# Antibody Fv variants against a Bacteroidota extradiol dioxygenase

The target is an extradiol dioxygenase from Bacteroidota, possibly a single domain of it: MATNIPKQYNRIMPYLILKDARDFLRFMERVFDAQEQLIVPGENGGIMHGELRIGDDTVIMFAEASDQFTVMNAGLYIHVEDADTTYEKALQAGAKTVPGQEPSDKDYGRTCGVKDPFGNTWWITAVSQ

The starting Fv, numbered sequentially along each chain: VH: QVQLQESGPGLVKPSETLSLTCTVSGFTWPITLDHWVRQAPGKGLEWLGVIFNEETKFYNTPFTSRLTISVDTSKNQFSLKLSSVTAADTAVYYCARSEGTEVKHWGQGTLVTVSS VL: EIVLTQSPDFQSVTPKEKVTITCRASQSVDDYLHWYQQKPDQSPKLLIKHASKLMSGIPSRFSGSGSGTDFTLTINSLEAEDAATYYCQQTFDMPLTFGQGTKLEIK

Predicted complex (target, then binder):
Amino acid sequence: MATNIPKQYNRIMPYLILKDARDFLRFMERVFDAQEQLIVPGENGGIMHGELRIGDDTVIMFAEASDQFTVMNAGLYIHVEDADTTYEKALQAGAKTVPGQEPSDKDYGRTCGVKDPFGNTWWITAVSQ
Amino acid sequence: QVQLQESGPGLVKPSETLSLTCTVSGFTWPITLDHWVRQAPGKGLEWLGVIFNEETKFYNTPFTSRLTISVDTSKNQFSLKLSSVTAADTAVYYCARSEGTEVKHWGQGTLVTVSS
Amino acid sequence: EIVLTQSPDFQSVTPKEKVTITCRASQSVDDYLHWYQQKPDQSPKLLIKHASKLMSGIPSRFSGSGSGTDFTLTINSLEAEDAATYYCQQTFDMPLTFGQGTKLEIK
Repeated sequence: MATNIPKQYNRIMPYLILKDARDFLRFMERVFDAQEQLIVPGENGGIMHGELRIGDDTVIMFAEASDQFTVMNAGLYIHVEDADTTYEKALQAGAKTVPGQEPSDKDYGRTCGVKDPFGNTWWITAVSQ
Repeated sequence: QVQLQESGPGLVKPSETLSLTCTVSGFTWPITLDHWVRQAPGKGLEWLGVIFNEETKFYNTPFTSRLTISVDTSKNQFSLKLSSVTAADTAVYYCARSEGTEVKHWGQGTLVTVSS
Repeated sequence: EIVLTQSPDFQSVTPKEKVTITCRASQSVDDYLHWYQQKPDQSPKLLIKHASKLMSGIPSRFSGSGSGTDFTLTINSLEAEDAATYYCQQTFDMPLTFGQGTKLEIK
């Protein structure tokens, strides 16, 4: 018997709670070409509930941090077409390189690590053809 | 495809409550953002409010005392109640659903006339 | 509350002409500004989302531009079927708001 998963969702979906969630939305759009699936705005520029889609198969949920729901970060591993391009976009959007994790070639592909301005760590890999 | 259809009485007497239901059919999502919008004859679109769930609703400022939007997930329906209506509430009423942040799916609209 | 002011309210236009409709927000809405077309006796139809992203199936003669507070809808080479009322809407902050509308008629 298979688990019934709504077609717009994944079996596991990160739910991030972040300060400056609207800036996070912009970061994701600029760096990973994320698409808005659902954005529920608040009354003062905040995001009460957001859903971002990356490609055909990944959804990340997020919301603005509050006194009741404090910051919840993640470490996330992401596969991309071009690690160097994604890395440069991340830096331009305010991410910083994890020390020693500049783009480099590995047996499995080209990889790098960055920390975004929201406290998340991203390991970005383009797998070798 | 998602389809929305308004239903309810087309005539309401002044001072009574206008009540409409939107039935959603086709593909549905477990988490949605659903709107009511109206348009008085010859006038522009007026956003009335939105429901995310029964605990989270936003109403346009002029309607906060008269408007109730509710959802019945077991029937794939959401509803509008507007109390104490006057002739100024005569309009075509649309239900609608967002994709992303923008309102994309619209019902056909139903004319509600407030008259004695 | 964010107020959207469209200009002009009404315009009588000749086919093949370029038409420009503006929408000004009372405060920044980033790119959370969307354009709708409404033909007589029809429901509104989403034309452009996020200021400039043309919806699938909408003719390429339609385009949008702007961010922040000043936005423009452009129809290059107007066609008779474009006679309609056009609305901008912001979805940056609650309450959501529409512009007052711009009616285009063919003359």

All structures and binding outcomes here come from computational prediction, and none has been measured.

## 1. Light D30Y

The light D30Y edit sharply decreases the binder's predicted affinity for the target. In the starting design, this CDR-L1 aspartate forms a salt bridge with target R26. With tyrosine there, the complex cannot be modelled reliably, so there are no new contacts to interpret.

Losing the negative charge opposite an arginine may contribute, but this mutant cannot separate that from a poor fit of tyrosine itself. The starting sequence remains the working design.

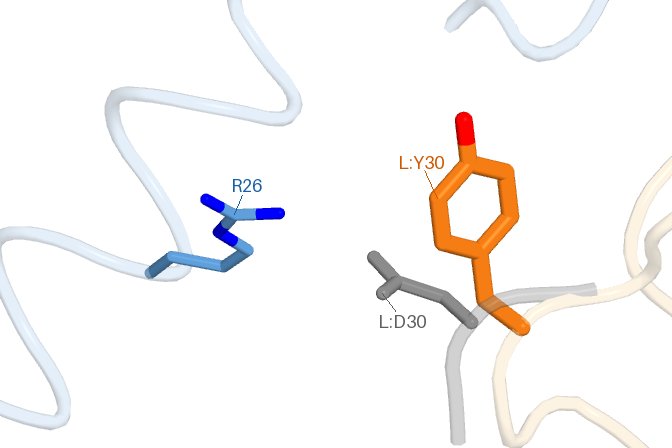
Light D30Y beside target R26, with the old side chain in gray, the new one in orange and the target residue in blue. Each close-up shows one of several predicted models, with close polar atoms joined by dashes; the text follows the consensus of the predictions, so the two can differ.

## 2. Light M94H

The light M94H mutant should bind far less tightly than the working design. In CDR-L3, methionine lies against target P41 and G42, and its backbone hydrogen bonds to that of G42. Histidine still touches P41 and bonds to its backbone, but gives up the G42 pairing.

Light D93 also loses its packing against target E43 and N44, and heavy F52 leaves target M48. New contacts from heavy F27, heavy T101 and light Y32, to target Q8, I39 and R22 respectively, apparently do not compensate. A flexible methionine probably fits this target loop better than a rigid ring, and it stays.

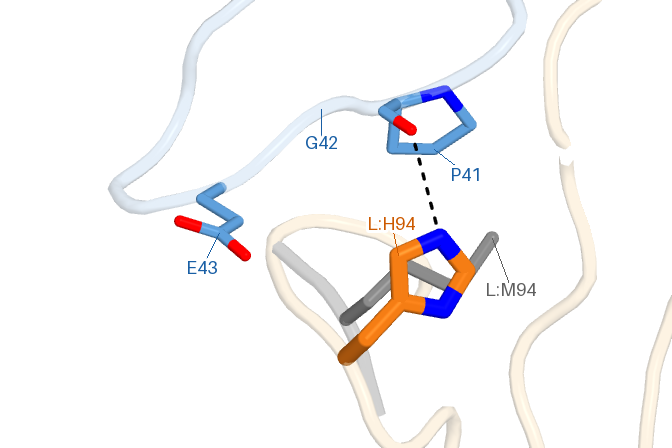
Light M94H with target P41, G42 and E43.

## 3. Heavy F58L

By the model's reckoning, heavy F58L is about as good a binder as the working design. The CDR-H2 phenylalanine rests against target E43 and M48, while leucine reaches only M48. Heavy F52 loses its own M48 contact, and light H50 loses its hydrogen bond to target E36.

A smaller hydrophobic side chain seems sufficient beside the target methionine, but it offers no advantage and is not carried forward.

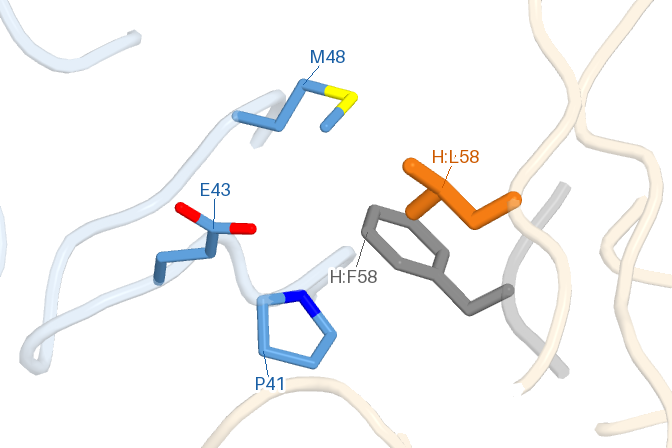
Heavy F58L with target P41, E43 and M48.

## 4. Heavy P30L

Heavy P30L leaves predicted target engagement comparable to that of the working design. Proline in CDR-H1 contacts target P6 and Y9, in the loop near the N-terminus. Leucine keeps only P6, while heavy T101 picks up a contact with target I39.

The loss and the gain may offset each other, and the loop does not appear to depend on proline's rigidity. The working design keeps heavy P30.

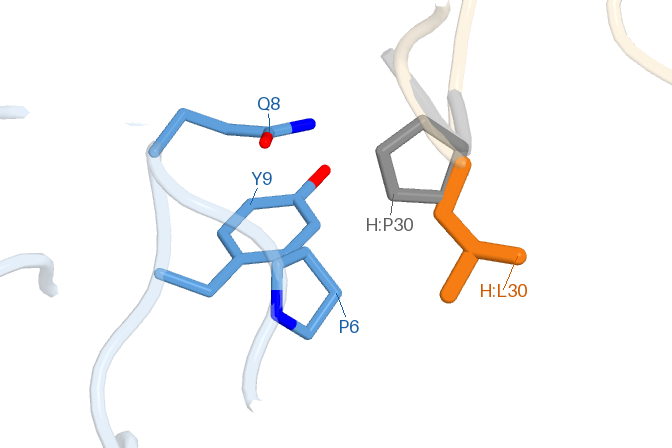
Heavy P30L with target P6, Q8 and Y9.

## 5. Light Y32E

Given light Y32E, the mutant is expected to fall far short of the working design in binding. The CDR-L1 tyrosine both leans on target E36 and hydrogen bonds to it. The glutamate mutant yields no trustworthy placement on the target.

A likely explanation is that the edit removes an aromatic surface and a hydrogen bond donor, then puts a negative charge next to another carboxylate. Light Y32 is retained.

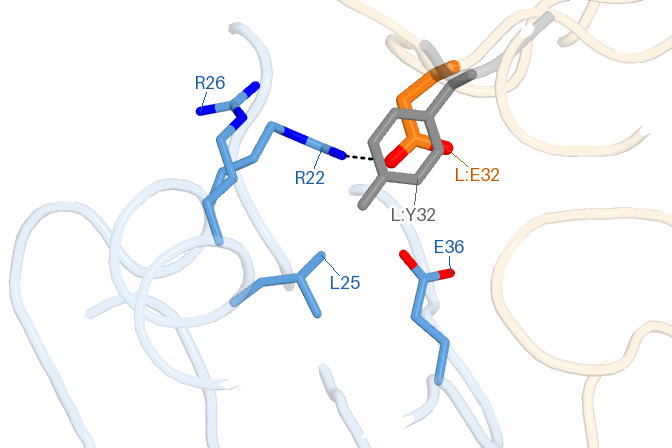
Light Y32E with target R22, L25, R26 and E36.

## 6. Light M94Y

With light M94Y, interaction with the target is predicted to be strongly disfavoured. Methionine supplies packing against target P41 and G42 along with the backbone bond to G42. What tyrosine does instead is unclear, because the model settles on no dependable binding arrangement.

Histidine and tyrosine both fare badly here, which suggests that this stretch of target loop accommodates rings poorly. Methionine stays again.

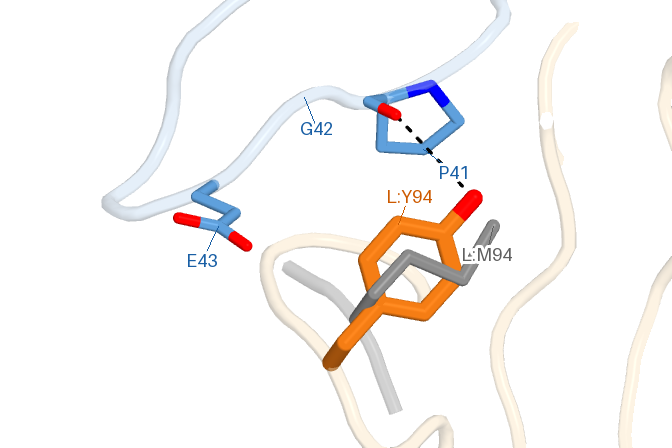
Light M94Y with target P41, G42 and E43.

## 7. Light D93A

The light D93A edit increases the binder's predicted affinity. The CDR-L3 aspartate sits against target E43 and N44 and hydrogen bonds to the backbone of N44 and G45. Alanine only grazes target P41, G42, E43 and G45, and heavy F52 loses its contact with target M48.

The gain therefore comes despite lost contacts. Plausibly, the aspartate's hydrogen bonds do not repay the cost of stripping water from a carboxylate and holding it near target E43. Light D93A joins the working design.

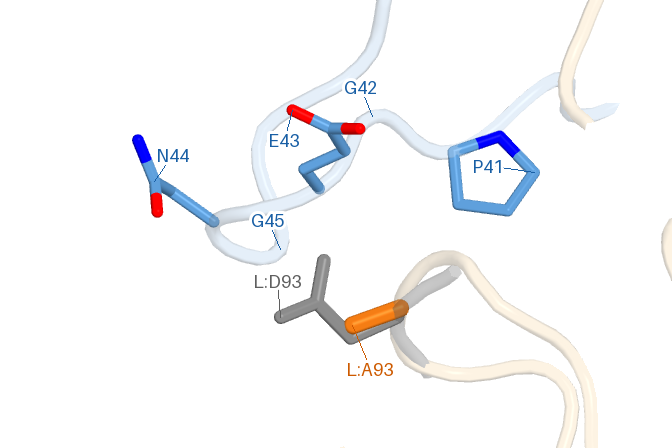
Light D93A with the target loop from P41 to G45.

## 8. Light D30W

The light D30W mutant should bind about as well as the working design. The salt bridge to target R26 disappears, and tryptophan instead lies against target R22 and R26, on the same face of a helix.

A broad indole is a good partner for arginine side chains, so packing may substitute for the charge pair. The salt bridge is evidently dispensable in this background, which now includes light A93. The contacts do not explain why tyrosine does so much worse in the earlier background. Light D30 stays.

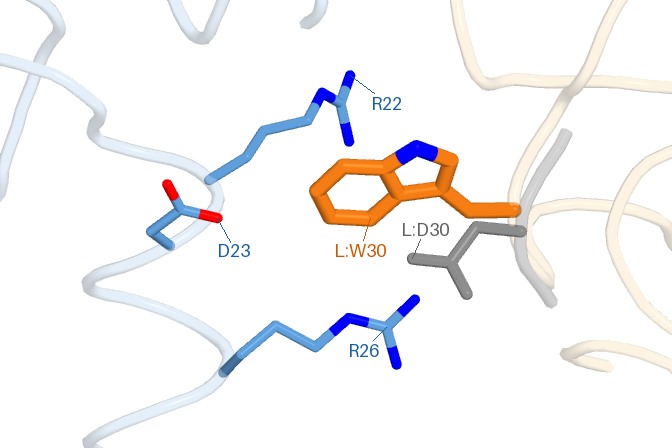
Light D30W with target R22, D23 and R26.

## 9. Heavy F27W

As modelled, heavy F27W binds on a par with the working design. The CDR-H1 phenylalanine touches target K7, whereas tryptophan makes no persistent contact with the target.

Since that loss has little effect, the contact with this lysine is probably peripheral. The edit is not kept.

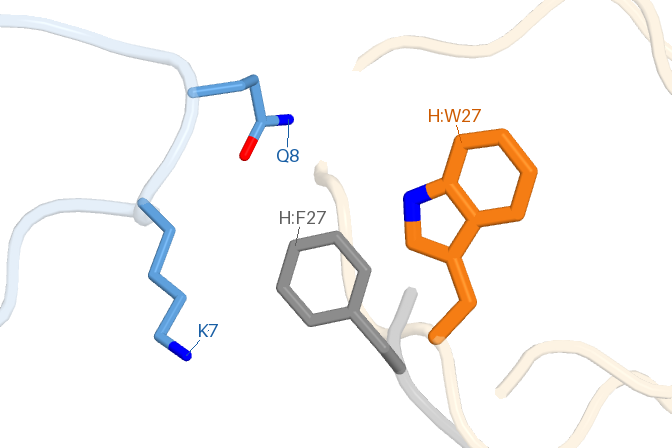
Heavy F27W with target K7 and Q8.

## 10. Heavy S98T

Heavy S98T improves predicted target engagement relative to the working design. Serine at this CDR-H3 position has no lasting target contact, while threonine just brushes target L38.

Threonine keeps the hydroxyl and adds a methyl group, a reasonable match for a nearby leucine. Its β-branching may also steady the loop, though so light a contact leaves the cause uncertain. Heavy S98T is carried forward alongside light D93A.

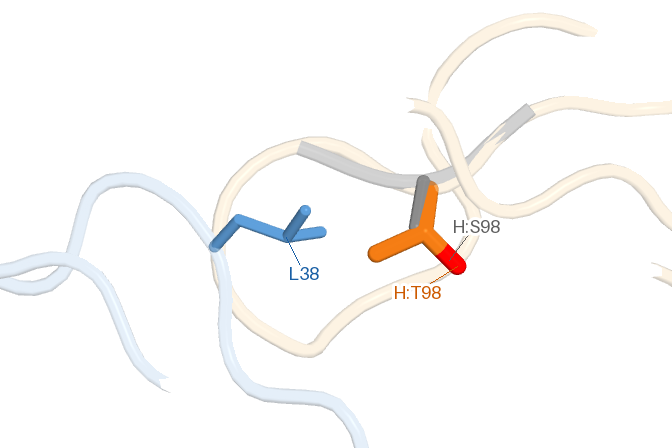
Heavy S98T with target L38.

## 11. Heavy T101S

With heavy T101S, the mutant is expected to surpass the working design in binding. The CDR-H3 threonine makes only glancing contact with target E36 and I39. Serine hydrogen bonds to E36 through both its backbone and its side chain, and heavy T98 now settles against target L38.

Removing the methyl probably lets the loop sit closer to the target strand. Heavy E102 also ends up near target E36, a like-charge pairing that the gains seem to outweigh. Heavy T101S enters the working design.

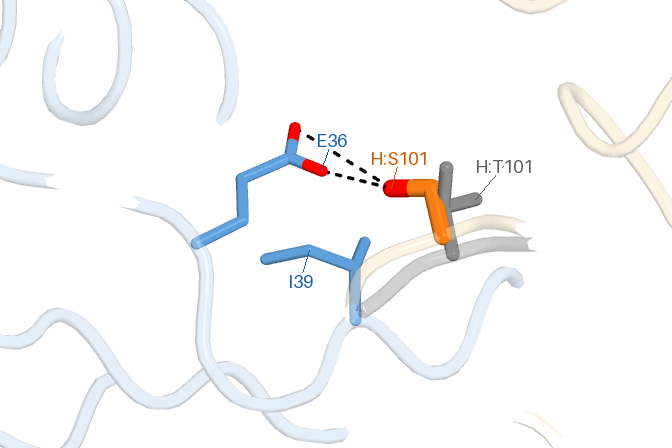
Heavy T101S with target E36 and I39.

## 12. Heavy T56N

Under heavy T56N, the computed interaction with the target is essentially unaffected. Threonine and asparagine both rest against target M48 from this CDR-H2 position.

The site seems to need only modest contact, which either small polar side chain can supply. The working design keeps threonine.

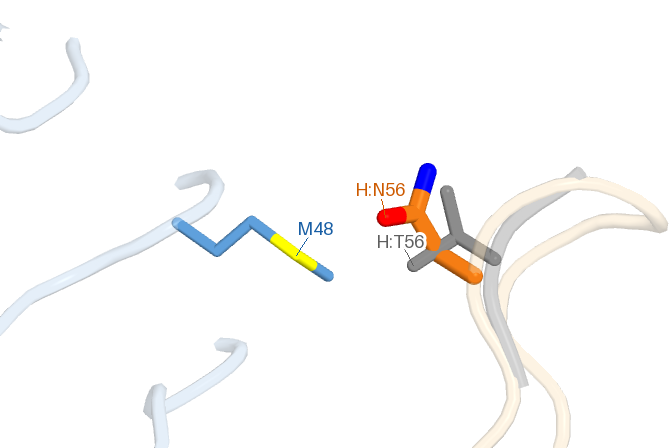
Heavy T56N with target M48.

## 13. Heavy I31R

The heavy I31R edit does not appreciably alter predicted affinity. Isoleucine in CDR-H1 contacts target H49, while arginine lies against target Y9 instead. Heavy T56 loses its contact with target M48, and heavy T98 its contact with target L38.

Arginine can pack well against an aromatic ring, which may balance those losses, but its charge finds no salt bridge. The edit is left out.

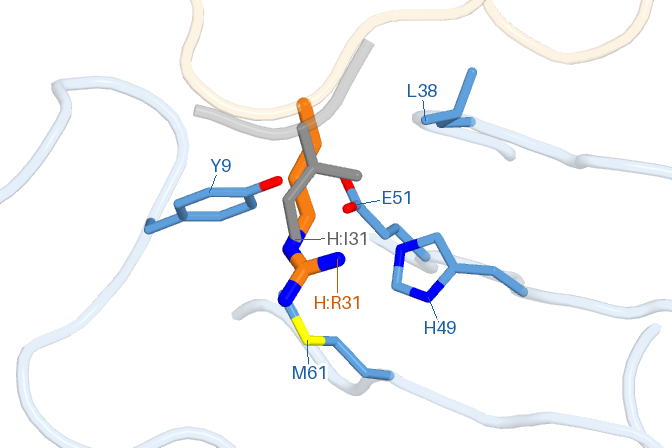
Heavy I31R with target Y9, L38, H49, E51 and M61.

## 14. Heavy I31Q

The heavy I31Q mutant should bind much as the working design does. Glutamine makes the same trade as arginine, leaving target H49 for target Y9, this time without losses elsewhere.

Hydrophobic, charged and neutral polar side chains all perform similarly here, perhaps because each can reach an aromatic target residue. Heavy I31 stays.

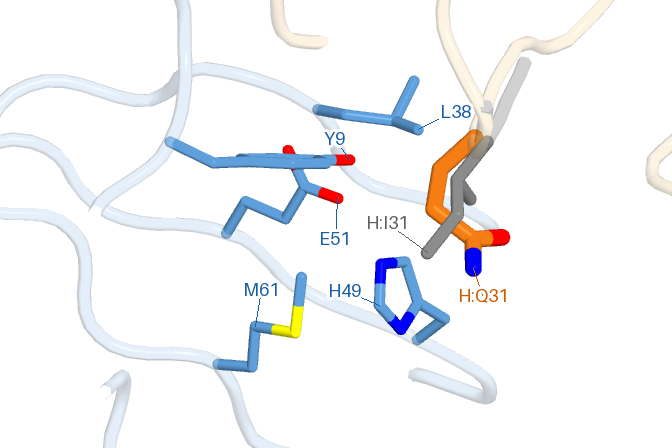
Heavy I31Q with target Y9, L38, H49, E51 and M61.

## 15. Heavy G100P

By the model's reckoning, heavy G100P is a far weaker binder than the working design. This CDR-H3 glycine forms backbone-to-backbone hydrogen bonds with target Q37 and I39, pairing with the strand. Proline loses those bonds and instead presses against target Y9 and Q37. Heavy T98 comes off target L38, and light Y32 gives up its hydrogen bond and packing with target R22 while gaining packing against E36.

Proline has no amide hydrogen to donate, and its ring restricts the backbone, so it probably cannot sustain the strand pairing. Glycine is retained.

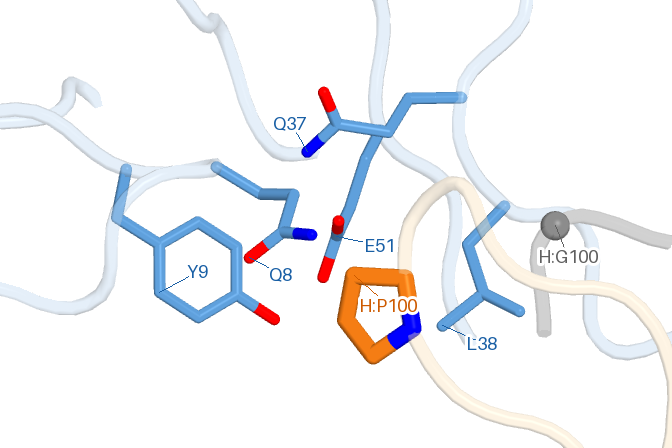
Heavy G100P, with the old binder laid onto the new pose, beside target Q8, Y9, Q37, L38 and E51.

## 16. Light H50P

Light H50P reduces predicted target engagement relative to the working design. The CDR-L2 histidine hydrogen bonds to target E36, and proline holds no stable target contact. Light Y32 also loses its hydrogen bond to target R22. Heavy S101 gains contact with target I39 and heavy E102 is no longer close to E36, but these do not make up the difference.

The histidine's bond also disappears in heavy F58L without a clear penalty, so part of the cost here may come from proline disturbing its surroundings. Light H50 stays.

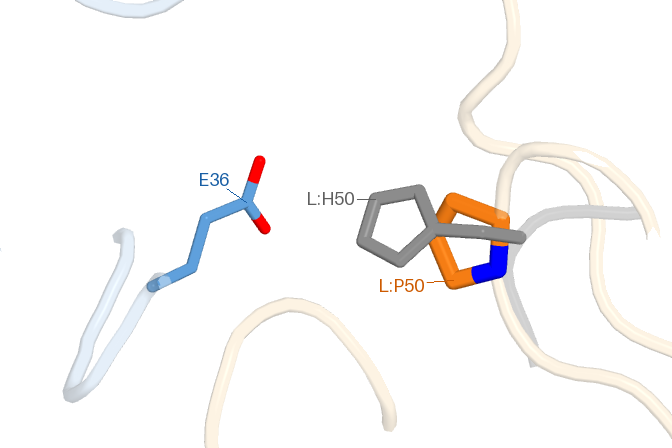
Light H50P with target E36.

## 17. Light F92W

Given light F92W, the mutant is expected to roughly equal the working design in binding. Both CDR-L3 aromatics lie against target R22 and G45 and hydrogen bond to R22 through the backbone. With tryptophan, light Y32 no longer packs against R22.

The larger ring seems to do the same job without adding anything useful, so phenylalanine remains.

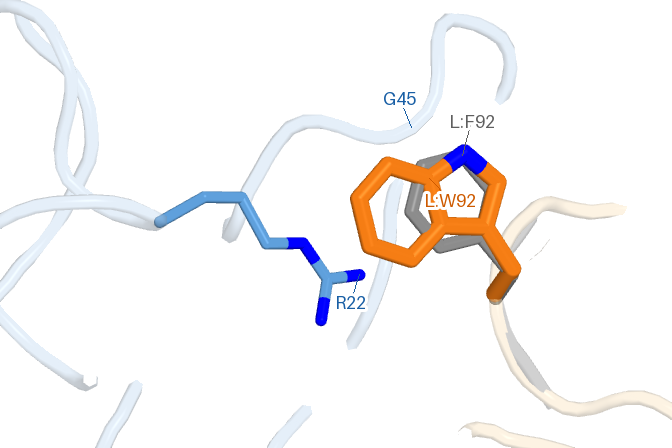
Light F92W with target R22 and G45.

## The final design and what this target wants

The best design in the series carries heavy S98T/T101S and light D93A. It is predicted to bind far better than the start, and its interface is modelled with confidence.

Final sequence: VH: QVQLQESGPGLVKPSETLSLTCTVSGFTWPITLDHWVRQAPGKGLEWLGVIFNEETKFYNTPFTSRLTISVDTSKNQFSLKLSSVTAADTAVYYCARTEGSEVKHWGQGTLVTVSS VL: EIVLTQSPDFQSVTPKEKVTITCRASQSVDDYLHWYQQKPDQSPKLLIKHASKLMSGIPSRFSGSGSGTDFTLTINSLEAEDAATYYCQQTFAMPLTFGQGTKLEIK

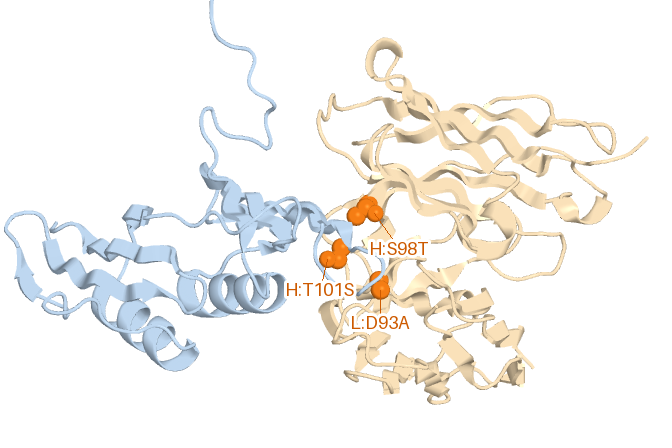
The whole final complex, with the target in pale blue, the binder in pale orange and the side chains changed by heavy S98T/T101S and light D93A as orange spheres.

The predictions favour a CDR-H3 that lies closely along the target strand from E36 to I39. That means glycine at heavy 100 for backbone pairing, threonine at heavy 98 against target L38, and serine at heavy 101 bonding to target E36. Light Y32 and H50 also offer hydrogen bonds to that glutamate.

At the target loop around G42 and E43, they favour flexible methionine at light 94 and small, uncharged alanine at light 93. The helix bearing target R22 and R26 is met by an aromatic at light 92 and aspartates at light 30 and 31, although tryptophan can stand in at light 30. Heavy 27, 30, 31, 56 and 58 accept the replacements tried without a clear gain.

The predictions argue against proline at heavy 100 or light 50, histidine or tyrosine at light 94, and tyrosine at light 30. They also disfavour acidic side chains at light 32 and 93, both of which sit beside target glutamates.